Biochemist: The target is the bacterial Holliday junction resolvase RuvC: MIVLGIDPGLANTGWGIIEERSGQVRCRAYGCIKTSAGSDLAVRLRHIADDVNAVVERYHPEEAAIEGVYFGANVRSAIPTAHARGAALVACSLCGVEVGEYTPMQIKQAVVGTGAADKAQVAYMVRTLLHLDHDPRPDHAADALACAICHTHLRRTAQLSKGSYMIERGNGYS

The starting binder is: MLSKKKKKAISFLKEVIKESEAFAENYKKMLKQVKKSGGGDKKIKEKAIKALKNLIKQFKNAISFLKKVIKDIIKN

The two are predicted to dock like this:
């Protein structure tokens, strides 16, 4: 199956395409969508949505994965992330791509085996699991690939929670 | 005798087990490859080995849990 990972950010939205087959994950492509702080918000959000649509049209992911927004002590930095996240979600929905949502802790646990992983550990494990020669650049693309890997590990568990069992804790739309 | 609903649930759980086994097996192979490599930062390599061991354990624990859930469904 082909999975799109998204690391949303107003100035920089990372994306990554991976293919999972029989427990093996491989990178197909990755990149970063950059928008200018000098442009109007609506123009920046349209840019993100258009580029996400272009990635979907080129690589045909069956499902997508996105990092959830978590409000810590700095709500101001989370609002631009939430805007970019919304633009990416709308683009996926218009293309018929179902999106899984994951916390930072879930992503770290799924990629590194611990929720307390640092950025260097996440980047190294993304490189290792995807058989890359170099750490993916920029960091936003690495984070998007990590989100996609997380989805391949957890997507069937999420289906169990929806279909027949108690709703597990999640961050997002339910 | 198992209902249609229970048979469907068991079939889905068996698929999830099979996929989890494939991940665990792939990451075991990867662990062997990482241990054999001679290059790179020793501390990063040690952390990667620990991470792979933890990932393999997570899939093995999930498999064990899902097998228990299947047993409980059959028993009822």
């Amino acid at each position: 199956m082909i999975v799109l990972g998204i690391d949303p950010g107003l100035a920089n939205t990372g994306w990554g395409i991976i293919e999972e087959r029989s427990g093996q994950v491989r990178c197909r492509a990755y990149g970063c969508i950059k928008t200018s702080a000098g442009s109007d918000l609506a123009v920046r959000l349209r840019h993100i949505a258009d580029d996400v649509n272009a990635v979907v049209e080129r690589y045909h992911p069956e499902e997508a994965a996105i990092e959830g927004v978590y409000f810590g002590a700095n709500v101001r930095s989370a609002i631009p992330t939430a805007h970019a996240r919304g633009a990416a979600l709308v683009a996926c929905s218009l293309c018929g791509v179902e999106v899984g949502e994951y916390t930072p802790m879930q992503i770290k646990q799924a990629v590194v085996g611990t929720g307390a992983a640092d950025k260097a550990q996440v980047a190294y494990m993304v490189r290792t699991l995807l058989h890359l020669d170099h750490d993916p650049r920029p960091d936003h693309a690495a984070d998007a690939l990590a989100c996609a890997i997380c989805h391949t590990h957890l997507r069937r568990t999420a289906q169990l929670s929806k279909g027949s069992y108690m709703i597990e804790r999640g961050n997002g739309y339910s | 005798m198992l209902s249609k609903k229970k048979k469907k649930a068991i079939s889905f759980l068996k698929e999830v087990i099979k996929e989890s086994e494939a991940f665990a097996e792939n990451y075991k192979k990867m662990l062997k490859q990482v241990k054999k490599s001679g290059g790179g930062d020793k501390k990063i390599k040690e952390k990667a080995i620990k991470a792979l061991k933890n990932l393999i354990k997570q899939f093995k624990n999930a498999i064990s849990f899902l097998k228990k859930v299947i047993k409980d469904i059959i028993k009822n």

Where do they meet?

Structural biologist: Two binder helices lie across a mostly helical target surface, including Q109 to G113, Y124 to L129 and T152 to L160, plus the turn around G23. All structures and binding effects here are computed, not measured. Each mutant is compared with the parent, the best design so far.

Biochemist: What about L55I/F59Y? Binder L55 touches target A110, V111 and L129, and F59 touches target H153.

Structural biologist: It is predicted to bind far worse, with no reliable placement. The new branching or the added hydroxyl may fit poorly.

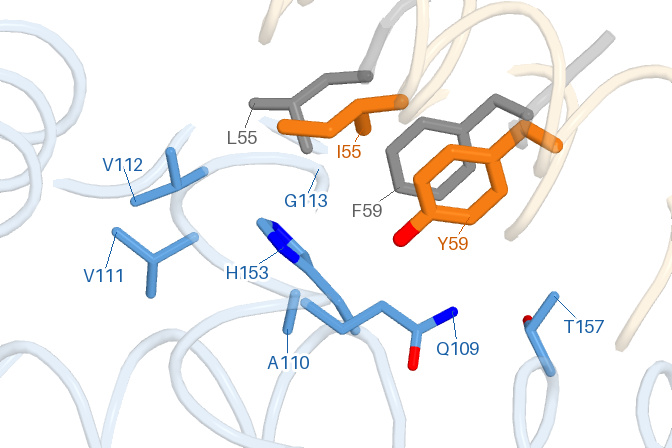
L55I/F59Y near target V111 and H153, with old side chains gray, new ones orange and target residues blue. Throughout, dashed lines are the polar contacts of just the one model drawn; some don't hold up in repeat predictions, and the text doesn't count them.

Biochemist: And E19Y/F23Q/L55Y/I73R? E19 pairs with target R156, F23 rests against target E20, G23, T152 and H153, L55 fills its nonpolar patch, and I73 has no steady contact.

Structural biologist: The calculation strongly disfavors it and leaves its position uncertain. Three interface residues change together, so none can be singled out.

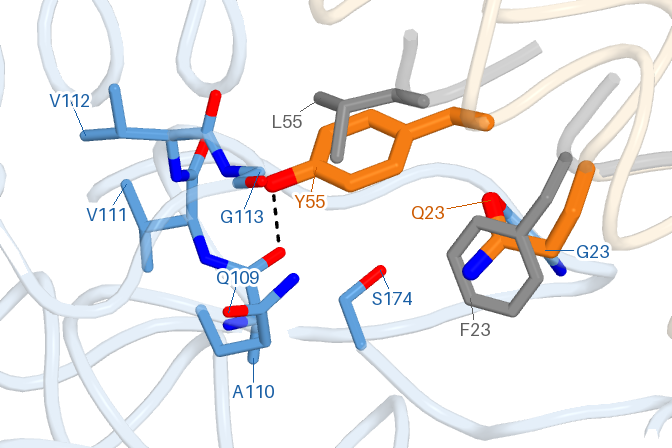
L55Y and F23Q near target V111 and G23.

Biochemist: F12M/N26L? F12 touches target Q159 and L160, while N26 hydrogen-bonds to the backbone of target G23.

Structural biologist: It underperforms badly in silico, without a dependable pose. Leucine's side chain cannot make that hydrogen bond, which may contribute.

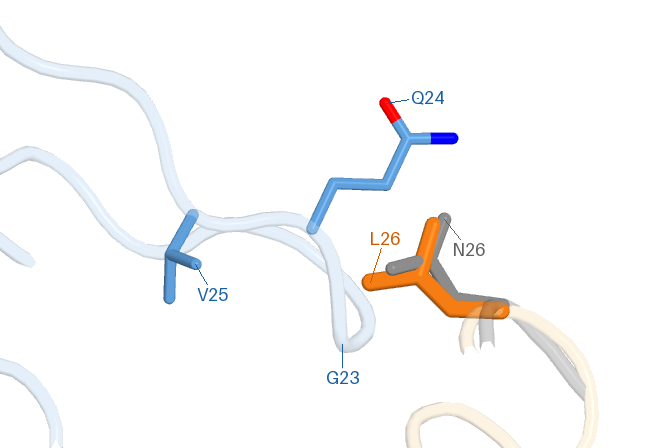
N26L, overlaid on the parent's pose, beside target G23, Q24 and V25.

Biochemist: E15A/F23N replaces a salt bridge to target R156 and the ring against target H153.

Structural biologist: That is predicted to be very damaging, and no clear binding mode emerges. Losing the charge, the broad aromatic surface or both could be responsible.

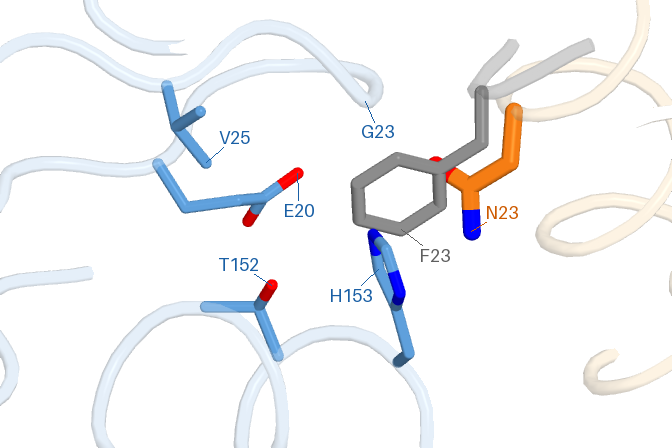
F23N near target E20, G23, T152 and H153.

Biochemist: How about E19S/A51V? E19 pairs with target R156, and A51 sits against target V112 and M125.

Structural biologist: It is predicted to bind much worse. S19 hydrogen-bonds to R156 and V51 keeps alanine's partners, but neither E15 nor position 19 now forms a salt bridge. Binder K47 and L52 also lose contact, so valine may be wedging the helix away.

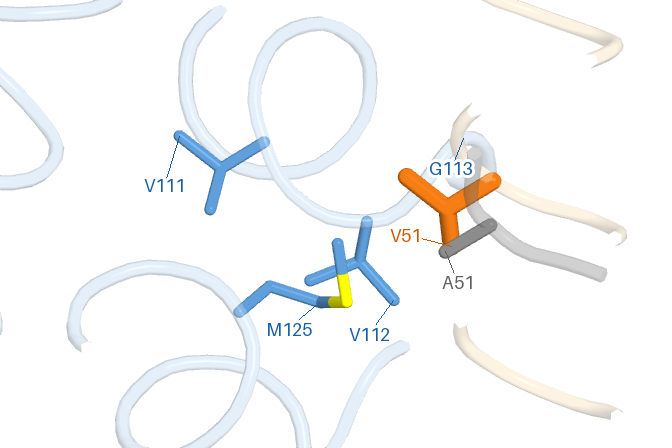
A51V against target V112 and M125.

Biochemist: E15Y/A48I? E15 pairs with target R156, and A48 touches target Y124.

Structural biologist: The calculation heavily disfavors it and cannot place it convincingly. Isoleucine may crowd Y124, though the lost charge could also matter.

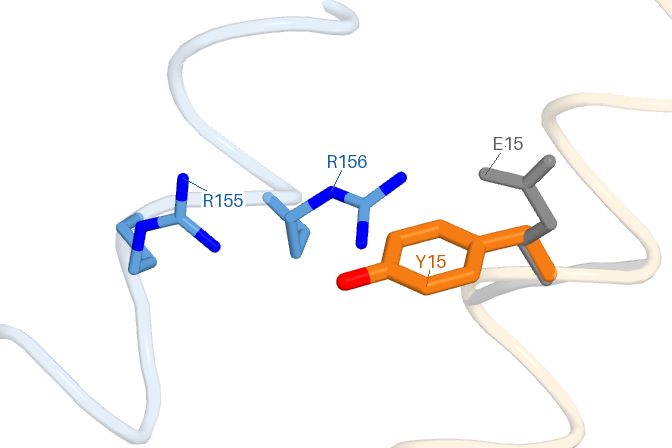
E15Y, overlaid on the parent's pose, near target R155 and R156.

Biochemist: V16A/I44R? V16 lies against target R156, and I44 against target Y124.

Structural biologist: This outperforms the parent in silico and takes its place. A16 still touches R156. R44 keeps Y124 and forms a salt bridge with target D135, despite the nearby positive charge of target R127. Binder E19 gains a bridge to target R155, while E15 loses its own to R156. Arginine plausibly suits a site offering both a ring and an acid, but either replacement could explain the gain.

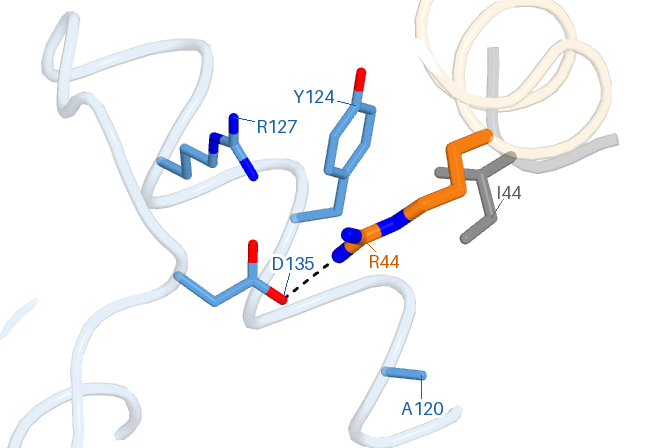
I44R among target Y124, R127 and D135.

Biochemist: Then R44H/A51S? R44 has those contacts, and A51 touches target V112 and M125.

Structural biologist: Predicted binding is about unchanged, so the parent stays. H44 retains only Y124, while S51 adds a hydrogen bond to the V112 backbone. Either that compensates, or the D135 bridge matters little.

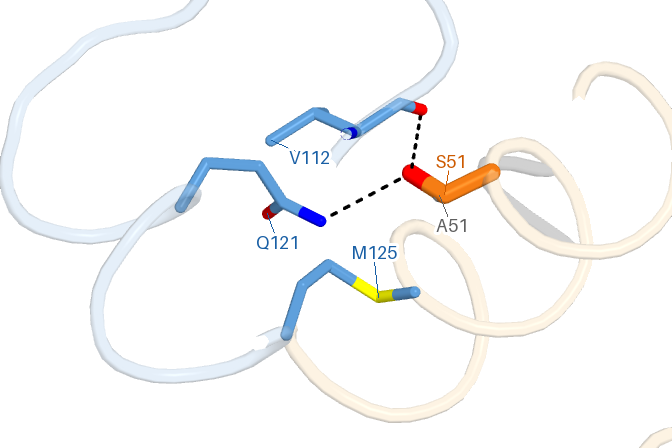
A51S beside target V112 and M125.

Biochemist: E15D/A48S? E15 now rests against target R156, and A48 against target Y124.

Structural biologist: The pair is predicted to be tolerated, without gain. The shorter D15 only grazes R156, and S48 keeps Y124, probably because serine is nearly as small as alanine.

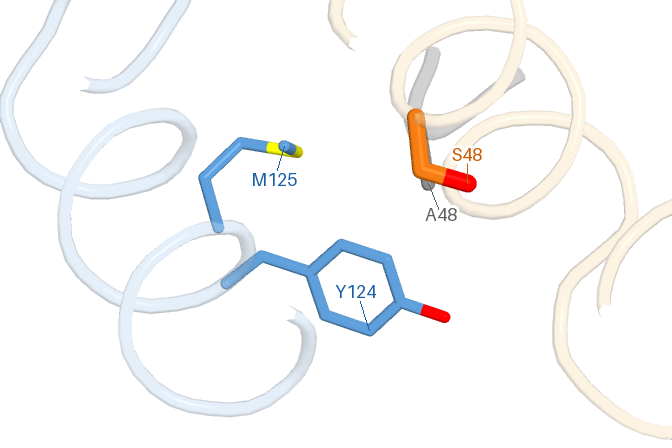
A48S beside target Y124 and M125.

Biochemist: F12I/Y27F/M30S/R44A? On the target, F12 touches R156, Y27 hydrogen-bonds to H153, M30 covers T128, L129 and H131, and R44 bridges to D135.

Structural biologist: It underperforms by a wide margin in silico. F27 stays against L129 and H153 without the hydrogen bond, A44 keeps only Y124, and I12 and S30 hardly reach the target. Binder N26 also loses its hydrogen bond. The losses probably accumulate.

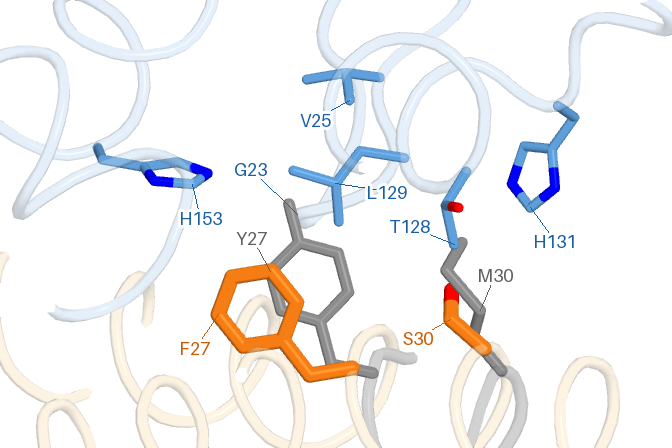
Y27F and M30S near target L129, H131 and H153.

Biochemist: F12L/M30Q/L55I/A62R? F12 and M30 sit as before, L55 touches target A110, V111 and L129, and A62 has no steady partner.

Structural biologist: The calculation favors it, making it the new parent. L12 contacts target L160 and Y165, and I55 keeps leucine's partners. Q30 and R62 hydrogen-bond to the backbone of target T128 and H153, respectively, and R62 also touches target T157. E15 regains its R156 bridge, while E19 loses R155 and nears the like-charged target E20. The new hydrogen bonds may help, though no replacement is isolated. Isoleucine fits here, which casts suspicion on F59Y in the earlier pair.

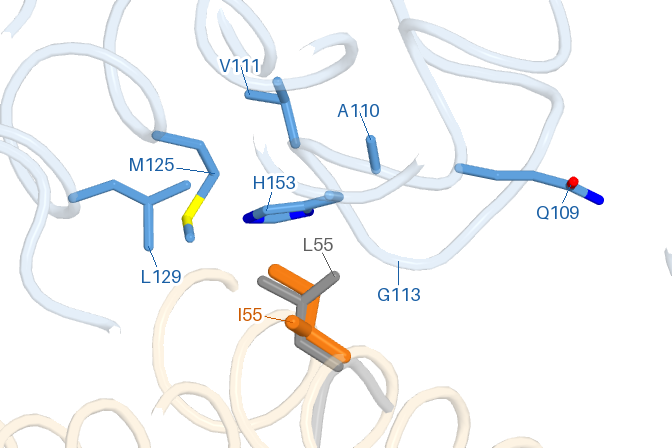
L55I among target A110, V111 and L129.

Biochemist: K8G/F23N? K8 just brushes target Y165, and F23 spans target E20, G23, T152 and H153.

Structural biologist: It is predicted to bind far worse. G8 has no steady contact, and N23 only skims the ring's partners. Since K8 touches so little, the missing ring is the likelier cause, although glycine can also destabilize a helix.

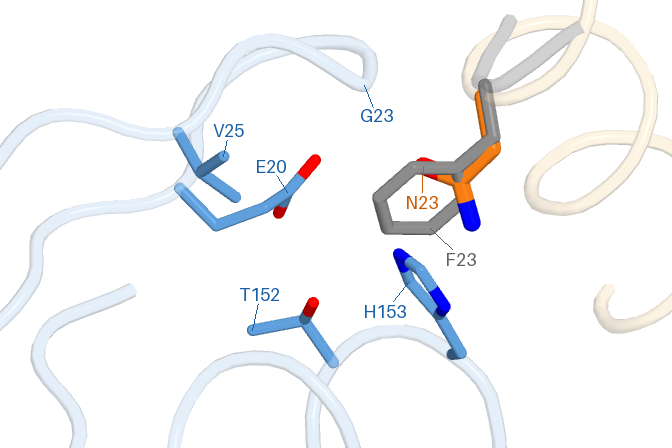
F23N near target E20, G23, T152 and H153.

Biochemist: L13M/E15D? L13 lightly touches target L160 and M166, and E15 pairs with target R156.

Structural biologist: The calculation is indifferent, and the parent stands. M13 settles against target L160 and Y165, while D15 touches R156 without a salt bridge. That bridge seems dispensable.

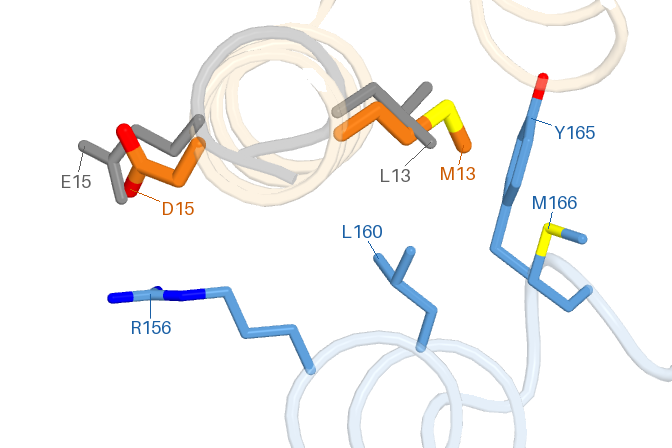
L13M/E15D near target R156, L160 and Y165.

Biochemist: R44K/F59G? R44 contacts target Y124 and D135, and F59 target H153.

Structural biologist: This is predicted to be severely damaging. K44 keeps Y124 but not D135, and G59 loses H153. Histidine at 44 also misses D135 in a tolerated mutant, so I suspect the glycine, which removes a ring and may loosen the helix.

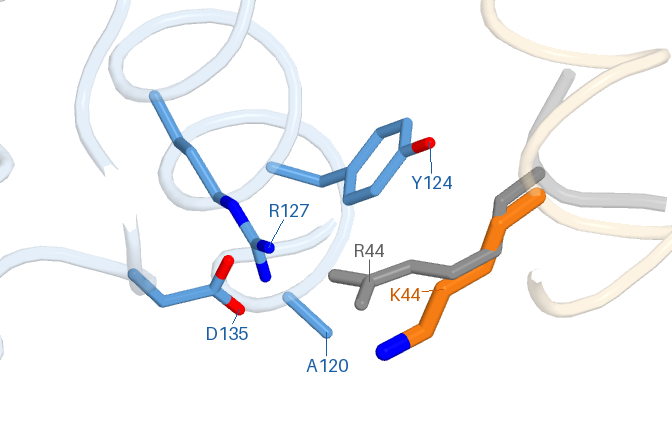
R44K near target Y124, R127 and D135.

Biochemist: L13F/K45G/N54Y/F65S? L13 and K45 graze target L160 and Y124, respectively; N54 touches target G113, and F65 target M166.

Structural biologist: It underperforms in silico. F13 meets L160, G45 still grazes Y124, and S65 loses M166. Y54 hydrogen-bonds to target Q109, but binder Q58 loses its bond to that residue's backbone. The new contacts apparently do not repay the losses.

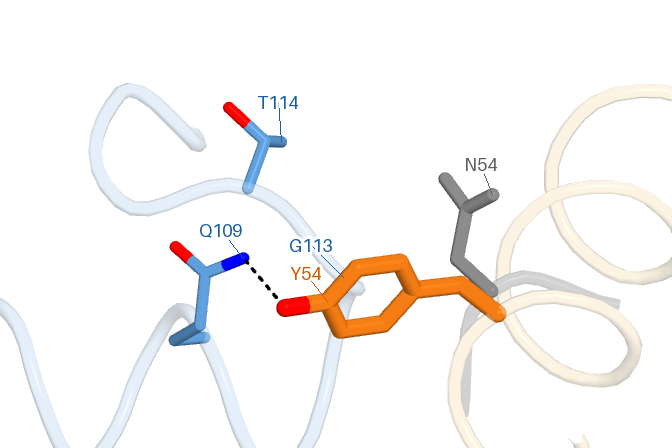
N54Y near target Q109, G113 and T114.

Biochemist: A9G/F23L/R44K/Q58D? A9 touches target Y165, F23 spans target E20 to H153, R44 pairs with target D135, and Q58 bonds to the target Q109 backbone.

Structural biologist: It is strongly disfavored by the calculation, with no trustworthy pose. That fits a need for the ring at 23, but the accompanying replacements prevent a verdict on leucine.

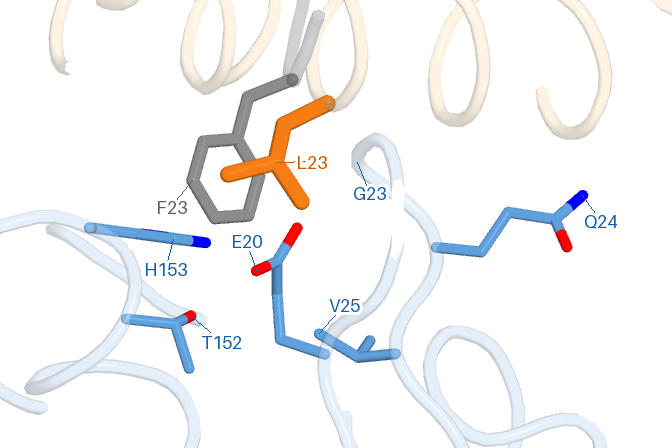
F23L near target E20, G23, T152 and H153.

Biochemist: A51S/S64A? A51 touches target V112 and M125, while S64 has no steady contact.

Structural biologist: It is predicted to be neutral and is not kept. A64 stays off the interface, and S51 again bonds to the V112 backbone. Serine seems to fit, but the bond brings no evident gain, perhaps because burying a hydroxyl has a cost.

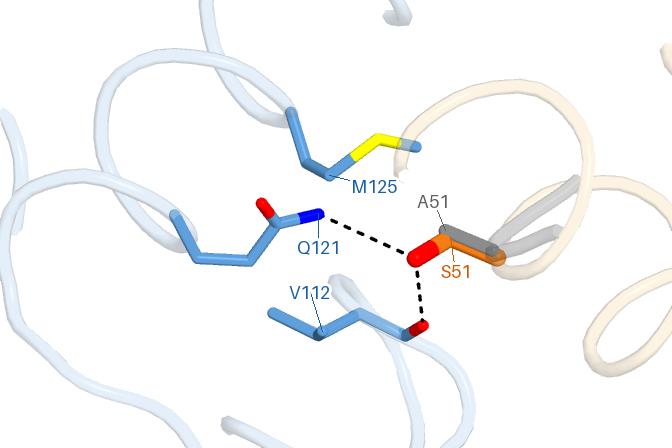
A51S beside target V112 and M125.

Biochemist: R44K/Q58K/F59V/F65A? Their target partners include D135, the Q109 backbone, H153 and M166, in that order.

Structural biologist: Predicted binding is much worse. K44 misses D135, K58 touches target Q109 and G113 without the hydrogen bond, V59 scarcely reaches H153, and A65 loses M166. Shrinking two aromatic side chains probably contributes.

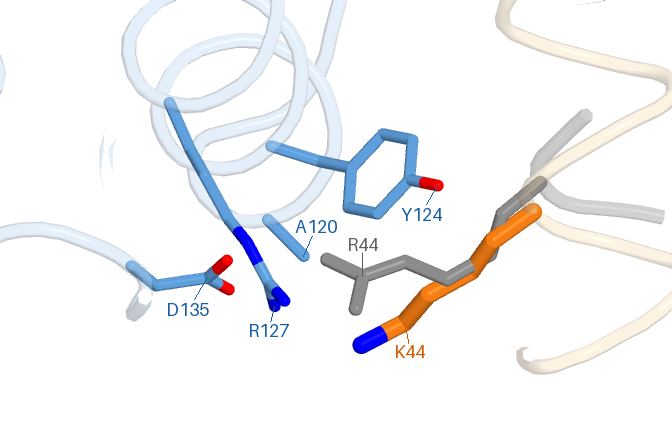
R44K near target Y124, R127 and D135.

Biochemist: Which design comes out best?

Structural biologist: The one carrying F12L/V16A/M30Q/I44R/L55I/A62R, which is predicted to bind far better than the start, with a confidently modelled interface: MLSKKKKKAISLLKEAIKESEAFAENYKKQLKQVKKSGGGDKKRKEKAIKALKNIIKQFKNRISFLKKVIKDIIKN

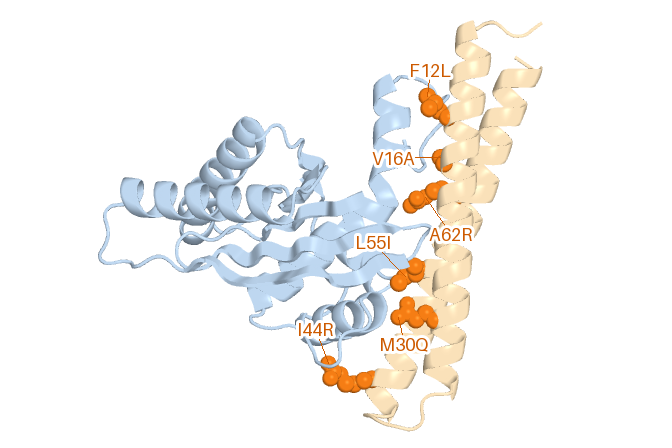
The final complex, with the target pale blue, the binder pale orange and side chains that differ from the start as orange spheres.

Biochemist: So what does this target want from a binder?

Structural biologist: The predictions favor an aromatic core of binder F23, Y27 and F59 around target H153, with leucine or isoleucine at 55 against target A110, V111 and L129. They favor alanine or serine at 48 and 51, where the helix lies close to the target.

Around that core, the preferred design has E19 pairing with target R156, R44 reaching target Y124 and D135, and Q30, Q58 and R62 hydrogen-bonding to the target backbone. Binder L12 and F65 cover target L160, Y165 and M166. Position 15 accepts either acid.

The calculations argue against replacing F23 or F59, putting β-branched residues at 48 or 51, or removing several polar contacts together. Every mutant combines replacements, so these preferences for individual positions remain inferences.